# A nanobody against a helical face of an RNase P protein

The target is the protein component of ribonuclease P from Bacteroidota. The site is a largely helical surface where leucine, proline and alanine lie among lysines, an arginine and several acids. A binder has to cover the nonpolar patches while leaving the charged groups either paired or exposed to water.

Target sequence: MVKKLTLGKEERLKSRKLIDQLFKEGRSFTVFPFRVYYLFPPAQAPRSNHALLQFGVGVSTRNFKHAVDRNRVKRLIREAYRLQKTPFQELVQSRRSPVAVFVIYTGKELPTYAVVSEKIAVILKRLIKTADEIPPSVA

Starting design, a 116-residue nanobody: QVQLQESGGGLVQPGGSLRLSCAASGDISNFLLMGWYRQSPGKQRELVATILDDGYTLHVYSVKGRFTISRENAKNAWYLQMNSLKPEDTGVYYCHAQSKGARESWGQGTQVTVSS

Modelled complex:
Amino acid sequence: MVKKLTLGKEERLKSRKLIDQLFKEGRSFTVFPFRVYYLFPPAQAPRSNHALLQFGVGVSTRNFKHAVDRNRVKRLIREAYRLQKTPFQELVQSRRSPVAVFVIYTGKELPTYAVVSEKIAVILKRLIKTADEIPPSVA
Amino acid sequence: QVQLQESGGGLVQPGGSLRLSCAASGDISNFLLMGWYRQSPGKQRELVATILDDGYTLHVYSVKGRFTISRENAKNAWYLQMNSLKPEDTGVYYCHAQSKGARESWGQGTQVTVSS
Repeated sequence: MVKKLTLGKEERLKSRKLIDQLFKEGRSFTVFPFRVYYLFPPAQAPRSNHALLQFGVGVSTRNFKHAVDRNRVKRLIREAYRLQKTPFQELVQSRRSPVAVFVIYTGKELPTYAVVSEKIAVILKRLIKTADEIPPSVA
Repeated sequence: QVQLQESGGGLVQPGGSLRLSCAASGDISNFLLMGWYRQSPGKQRELVATILDDGYTLHVYSVKGRFTISRENAKNAWYLQMNSLKPEDTGVYYCHAQSKGARESWGQGTQVTVSS
């Protein structure tokens, strides 16, 4: 049985408190034209309300003044993530180690889906390696 | 679109070994990652092991030290060596690949049964 590639509400990073913590305490790297922030917070998130892997998307308002363009870029990023997240999501679930990821598009032009898809794949590969290097939270 | 076919499943006693093979219908040199998943009865499919395009291997902790993923690019294939098999390893094993263009490919699955 093939698992459907969905991006549910609980997988979306929405908590202002967690987003603020991610930018304050999280780590980051660049995969041009993306800036990626991530944080492995303590396992204290409410079990009924949140997935272990939460993913958020931002687009620079400096480079994109119109909301329609920003939303178009966000949709491309979410689609690429939705289609490629499964290996990373399964690793996070098997380790039972929550993680928050926020990906910001910093380019000045509307990207193609091909470019977004390729760069999201590179981002996820790096996150997989990073998560694998951290011991699981259970001793 | 690349097609994947698993082989090497079967019935084995606890403590036994099996070697799963995944054959791809095309060149795997452009794959970002290749891996193995399994689905036990009544459970969701779960990751078992992954090998990335640069050779980095990852195994979930429940199989670490017992299972080893490997690949042979020249044969368009990758493998899962399963040693010290336990009844909880029983399930359908699927090979999986993701190309750099973000297309996923899945095999049809091969049954592994660990039973005395």

Residues are numbered sequentially along each chain, not by an antibody scheme. Every structure and outcome here is computed, and none has been measured. Each design is made from the working design, the best so far, and compared with it.

## The leucines facing P87 and L91

L33D, in the binder's CDR1, gives a large predicted loss. L33 rests against target P87, whereas the aspartate variant cannot be placed on the target with confidence. A proline ring offers a carboxylate nothing to pair with, so the likely cost is a nonpolar contact exchanged for a poorly hydrated charge.

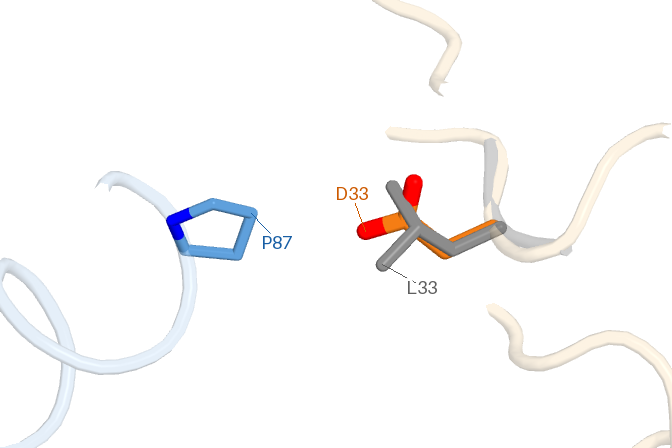
L33D near target P87, overlaid on the earlier design's pose, with the old side chain in gray, the new one in orange and target residues in blue. Dashes in these pictures mark polar contacts in a single prediction; a bond that most other predictions lack is treated as absent in the text.

With L58W, in CDR2, predicted binding is greatly reduced. The leucine lies against target L91 and D132, and with tryptophan no reliable binding arrangement emerges. Both side chains are hydrophobic, which suggests that the broad, rigid indole is the wrong size or shape for this space. The starting design remains the working design.

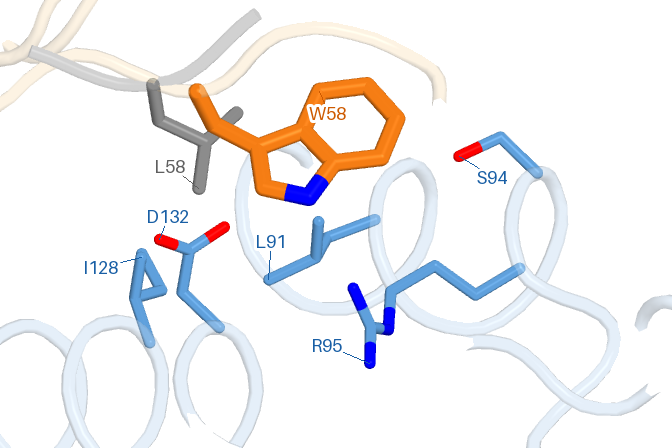
L58W among target L91, S94, R95, I128 and D132.

## CDR3 and the CDR2 tyrosine

A102G+E104Q, both in CDR3, brings a predicted gain and becomes the working design. A102 has no consistent contact, while G102 grazes target Q84, S117 and A121. E104 only brushes target L5 and L83, while Q104 hydrogen bonds to the L83 backbone. Elsewhere, the backbone of binder H59 gains a hydrogen bond to target R95, binder Y61 settles against R95, and binder Q98 hydrogen bonds to Q84.

Glycine may let the loop sit closer, and an amide can donate a hydrogen bond where a carboxylate cannot. Because the changes arrive together, neither can be given the credit.

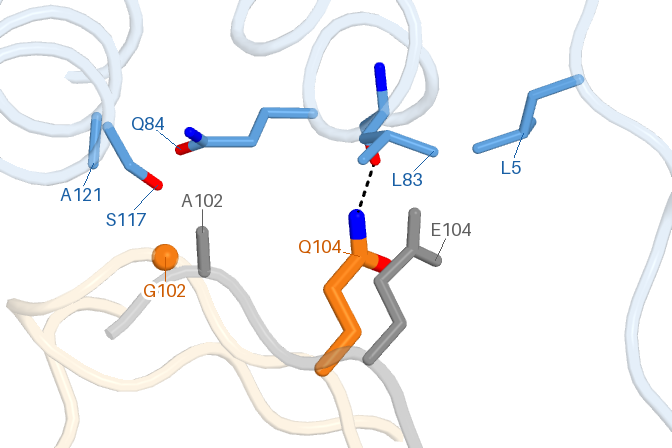
A102G+E104Q with target L5, L83, Q84, S117 and A121.

Y56W, in CDR2, produces a large predicted loss. Y56 lies against target K129 and D132 and hydrogen bonds to D132. Tryptophan keeps the packing and extends it to I128, but the hydrogen bond disappears, as do those from binder H59 and Y61 to target R95. The added surface apparently does not make up for these polar contacts.

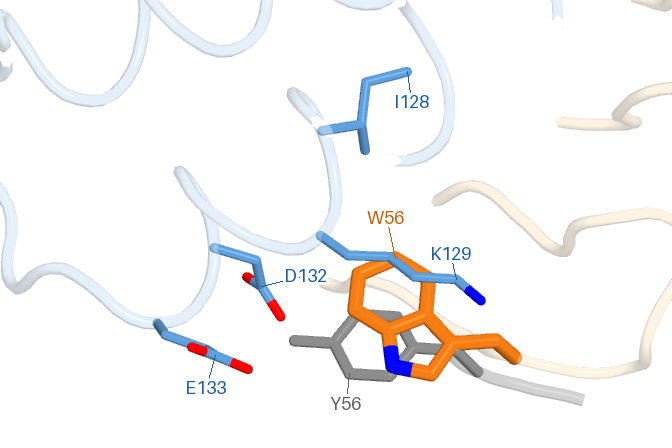
Y56W beside target I128, K129, D132 and E133.

Predicted binding is improved by G101K in CDR3, and the change is carried forward. Glycine and lysine make the same backbone hydrogen bond to target S117, so the contacts do not explain the gain. The positive charge may suit nearby target E118, or lysine may restrain the loop, but no steady salt bridge appears.

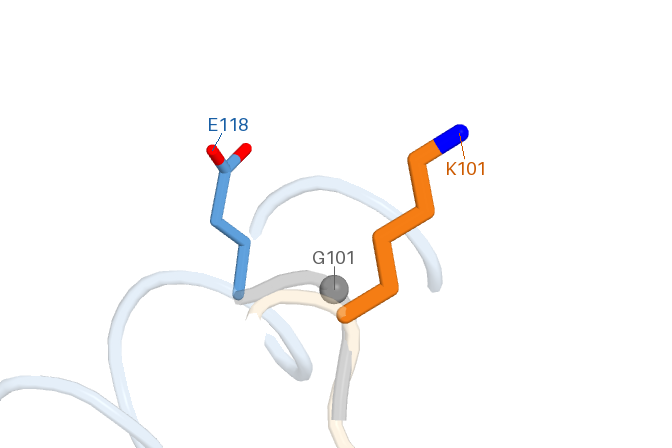
G101K near target E118.

## CDR2 along the K125–D132 stretch

D53N leads to a large predicted loss. Binder D53 forms a salt bridge with target K125, whereas asparagine holds no lasting contact. Binder D54 picks up K125, but L32 loses its packing on that lysine, L58 loses D132, and the H59 bond to R95 goes. Asparagine is nearly the same size as aspartate, so the negative charge is probably what holds this part of the loop in place.

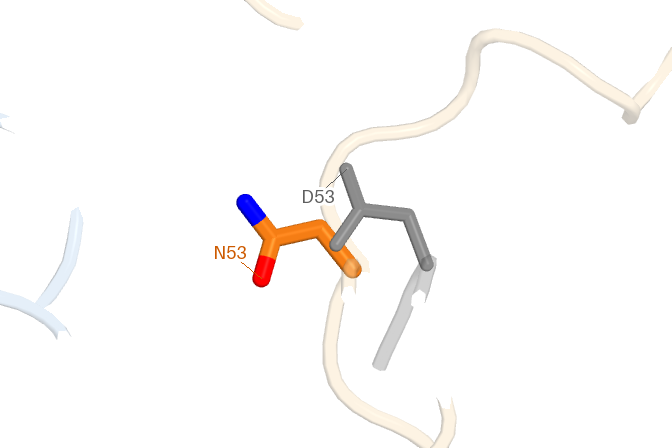
D53N, with the earlier binder overlaid on the new pose and no target residue near enough to draw.

For L52D, predicted binding is reduced. Binder L52 lies against target K125 and K129. Aspartate still touches K125 and makes a salt bridge with K129, while binder D54 gains one with K125. Extra charge pairing therefore need not help. The leucine probably covers the lysines' hydrocarbon stems better, and an acid next to D53 and D54 may crowd the loop with like charge.

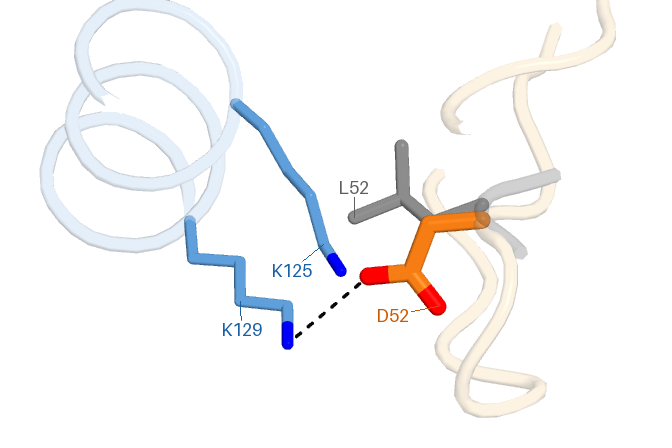
L52D with target K125 and K129.

Y56W, now on the working design that carries K101, again gives a large predicted loss. Tryptophan touches target K129 and D132 but lacks the tyrosine's hydrogen bond to D132. Binder H59 and Y61 lose their hydrogen bonds to R95, and Y61 also loses its packing there. The repeat supports the idea that the larger ring unsettles contacts beyond its own.

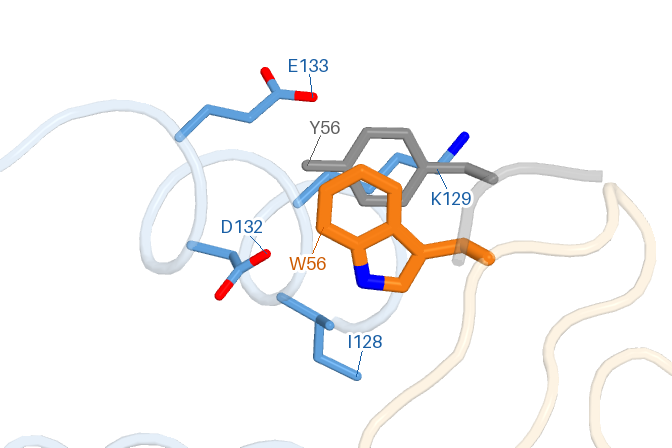
Y56W in the K101 background, with target I128, K129, D132 and E133.

A large predicted loss follows L58F. Phenylalanine retains the leucine's contacts with target L91 and D132 and adds I128, yet the backbone bond from neighboring binder H59 to R95 is lost. Taken with L58W, this suggests that an aromatic ring at 58 holds the binder's backbone away from the target.

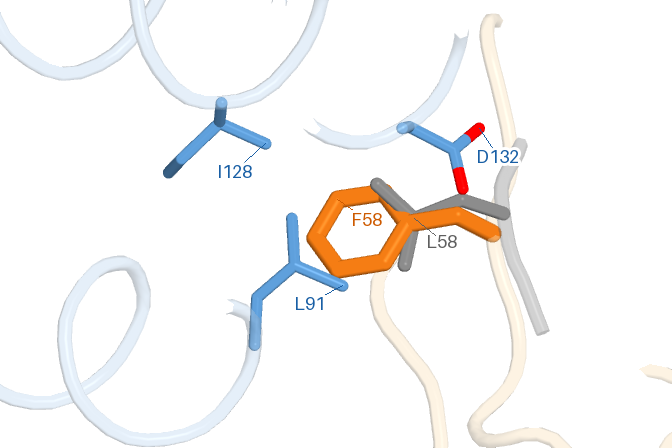
L58F against target L91, I128 and D132.

## The Q84 region and the D132 edge

With Q98I, in CDR3, predicted binding is sharply reduced. In the working design, Q98 makes only glancing contact with target Q84, P87 and A121. Isoleucine presses more firmly on Q84 and P87, and binder R45 gains a contact with target K3. However, binder L47 comes away from E90 and Y61 loses its hydrogen bond to R95. A bulky nonpolar group here may tilt the binder at the expense of its framework contacts.

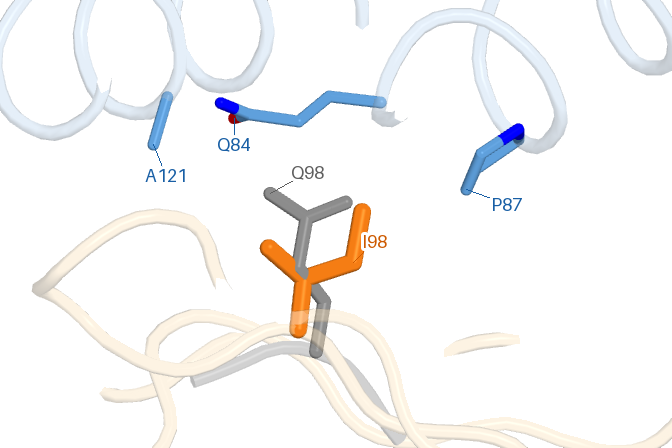
Q98I with target Q84, P87 and A121.

G102H also comes out as a large predicted loss. Glycine just skims target Q84 and S117, while histidine packs against L83 and Q84 and hydrogen bonds to S117. The whole binder shifts, so that its K64 pairs with target D132 and its Q98 bonds to the L83 backbone. In exchange, L32 leaves A121 and K125, and L52 leaves K129. The ring seems to fit only by pulling these leucines off their helix.

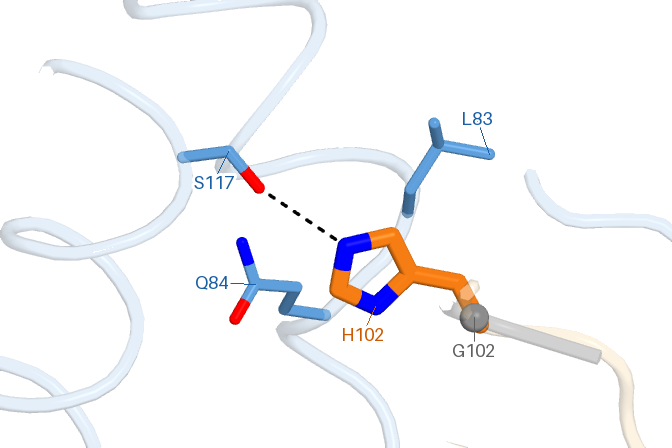
G102H with target L83, Q84 and S117, the earlier binder overlaid on the new pose.

Y56R reduces predicted binding by a wide margin. The tyrosine packs on target K129 and D132 and bonds to the latter, but the arginine variant has no dependable placement. Arginine could in principle pair with D132. It is also long, flexible and positive beside K129, any of which may count against it.

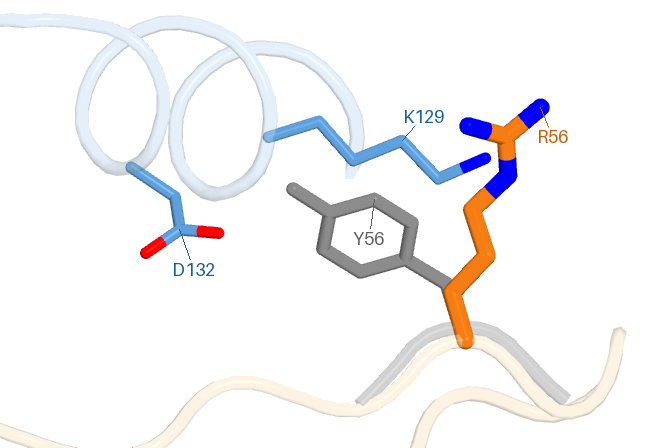
Y56R near target K129 and D132, overlaid on the earlier design's pose.

Q98T yields a predicted gain and joins the working design. Like glutamine, threonine only lightly touches target Q84, P87 and A121. The differences lie elsewhere: binder L32 now reaches V122, and binder Q104 trades its bond to the L83 backbone for packing on Q84. Threonine and isoleucine are both β-branched, so branching alone cannot account for their opposite outcomes. A smaller, polar side chain may leave the neighbors room to settle.

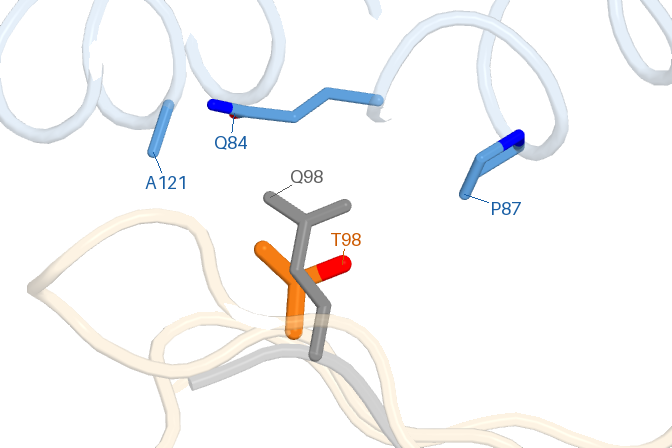
Q98T with target Q84, P87 and A121.

## The far end of CDR2

Y56H+H59Y leaves predicted binding essentially unchanged, and the working design stays as it is. H56 keeps the tyrosine's packing on target K129 and its hydrogen bond to D132, though not its packing on D132. Y59 makes the same backbone bond to R95 as H59, as is reasonable for a main-chain contact. A compact ring that bonds to D132 may be enough at 56, although the paired changes could be offsetting each other.

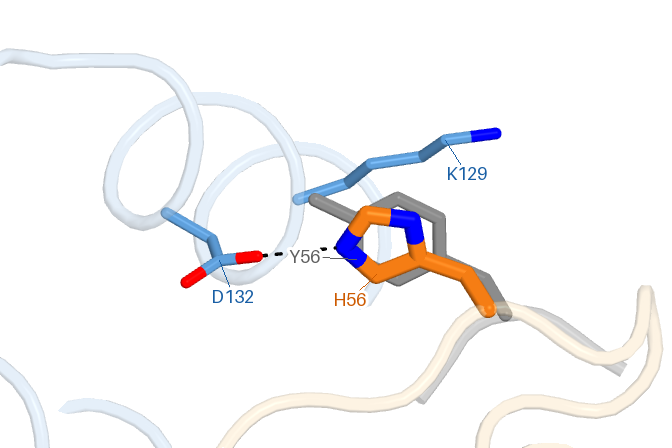
Y56H beside target K129 and D132.

L58E results in a large predicted loss. Leucine's contacts with target L91 and D132 give way to a model too uncertain to interpret. Glutamate would put a charge against nonpolar L91 and next to another acid. With the aromatic variants, this points to a position that is selective for both shape and nonpolar character.

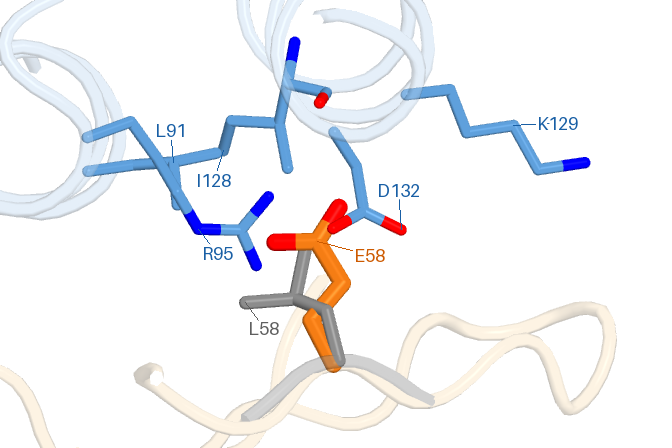
L58E among target L91, R95, I128, K129 and D132, overlaid on the earlier design's pose.

## What the target wants

The best design overall carries Q98T+G101K+A102G+E104Q, all in CDR3. Its predicted binding is greatly improved over the start, and its interface is modelled with confidence.

Final design: QVQLQESGGGLVQPGGSLRLSCAASGDISNFLLMGWYRQSPGKQRELVATILDDGYTLHVYSVKGRFTISRENAKNAWYLQMNSLKPEDTGVYYCHATSKKGRQSWGQGTQVTVSS

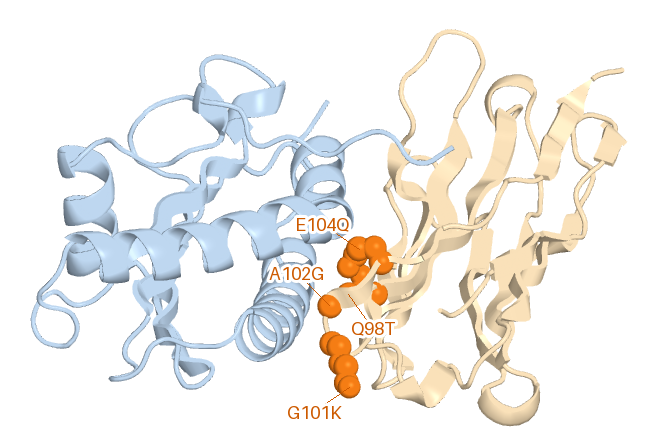
The final complex, with the target in pale blue, the binder in pale orange and the side chains that differ from the start as orange spheres.

The predictions favor keeping the binder's leucines: L33 on target P87, L52 along K125 and K129, and L58 against L91 and D132. They favor an acid at 53 for K125, and at 56 a modest ring that hydrogen bonds to D132, with tyrosine retained and histidine a possible alternative.

Other modelled contacts were never varied directly. These include binder L32 on A121, V122 and K125, and D54 paired with K129. The framework adds Y37 and L47 around E90 and L91, V60 on S94, and Y61 on P136.

In CDR3, the predictions favor a small polar residue at 98, lysine at 101, and glycine at 102 together with glutamine at 104. They disfavor acids in place of the leucines at 33, 52 and 58, aromatics at 58, tryptophan or arginine at 56, isoleucine at 98 and histidine at 102. Extra local contact is not worth having when it costs the backbone bond from position 59 to R95 or the leucine packing along the lysine-bearing helix.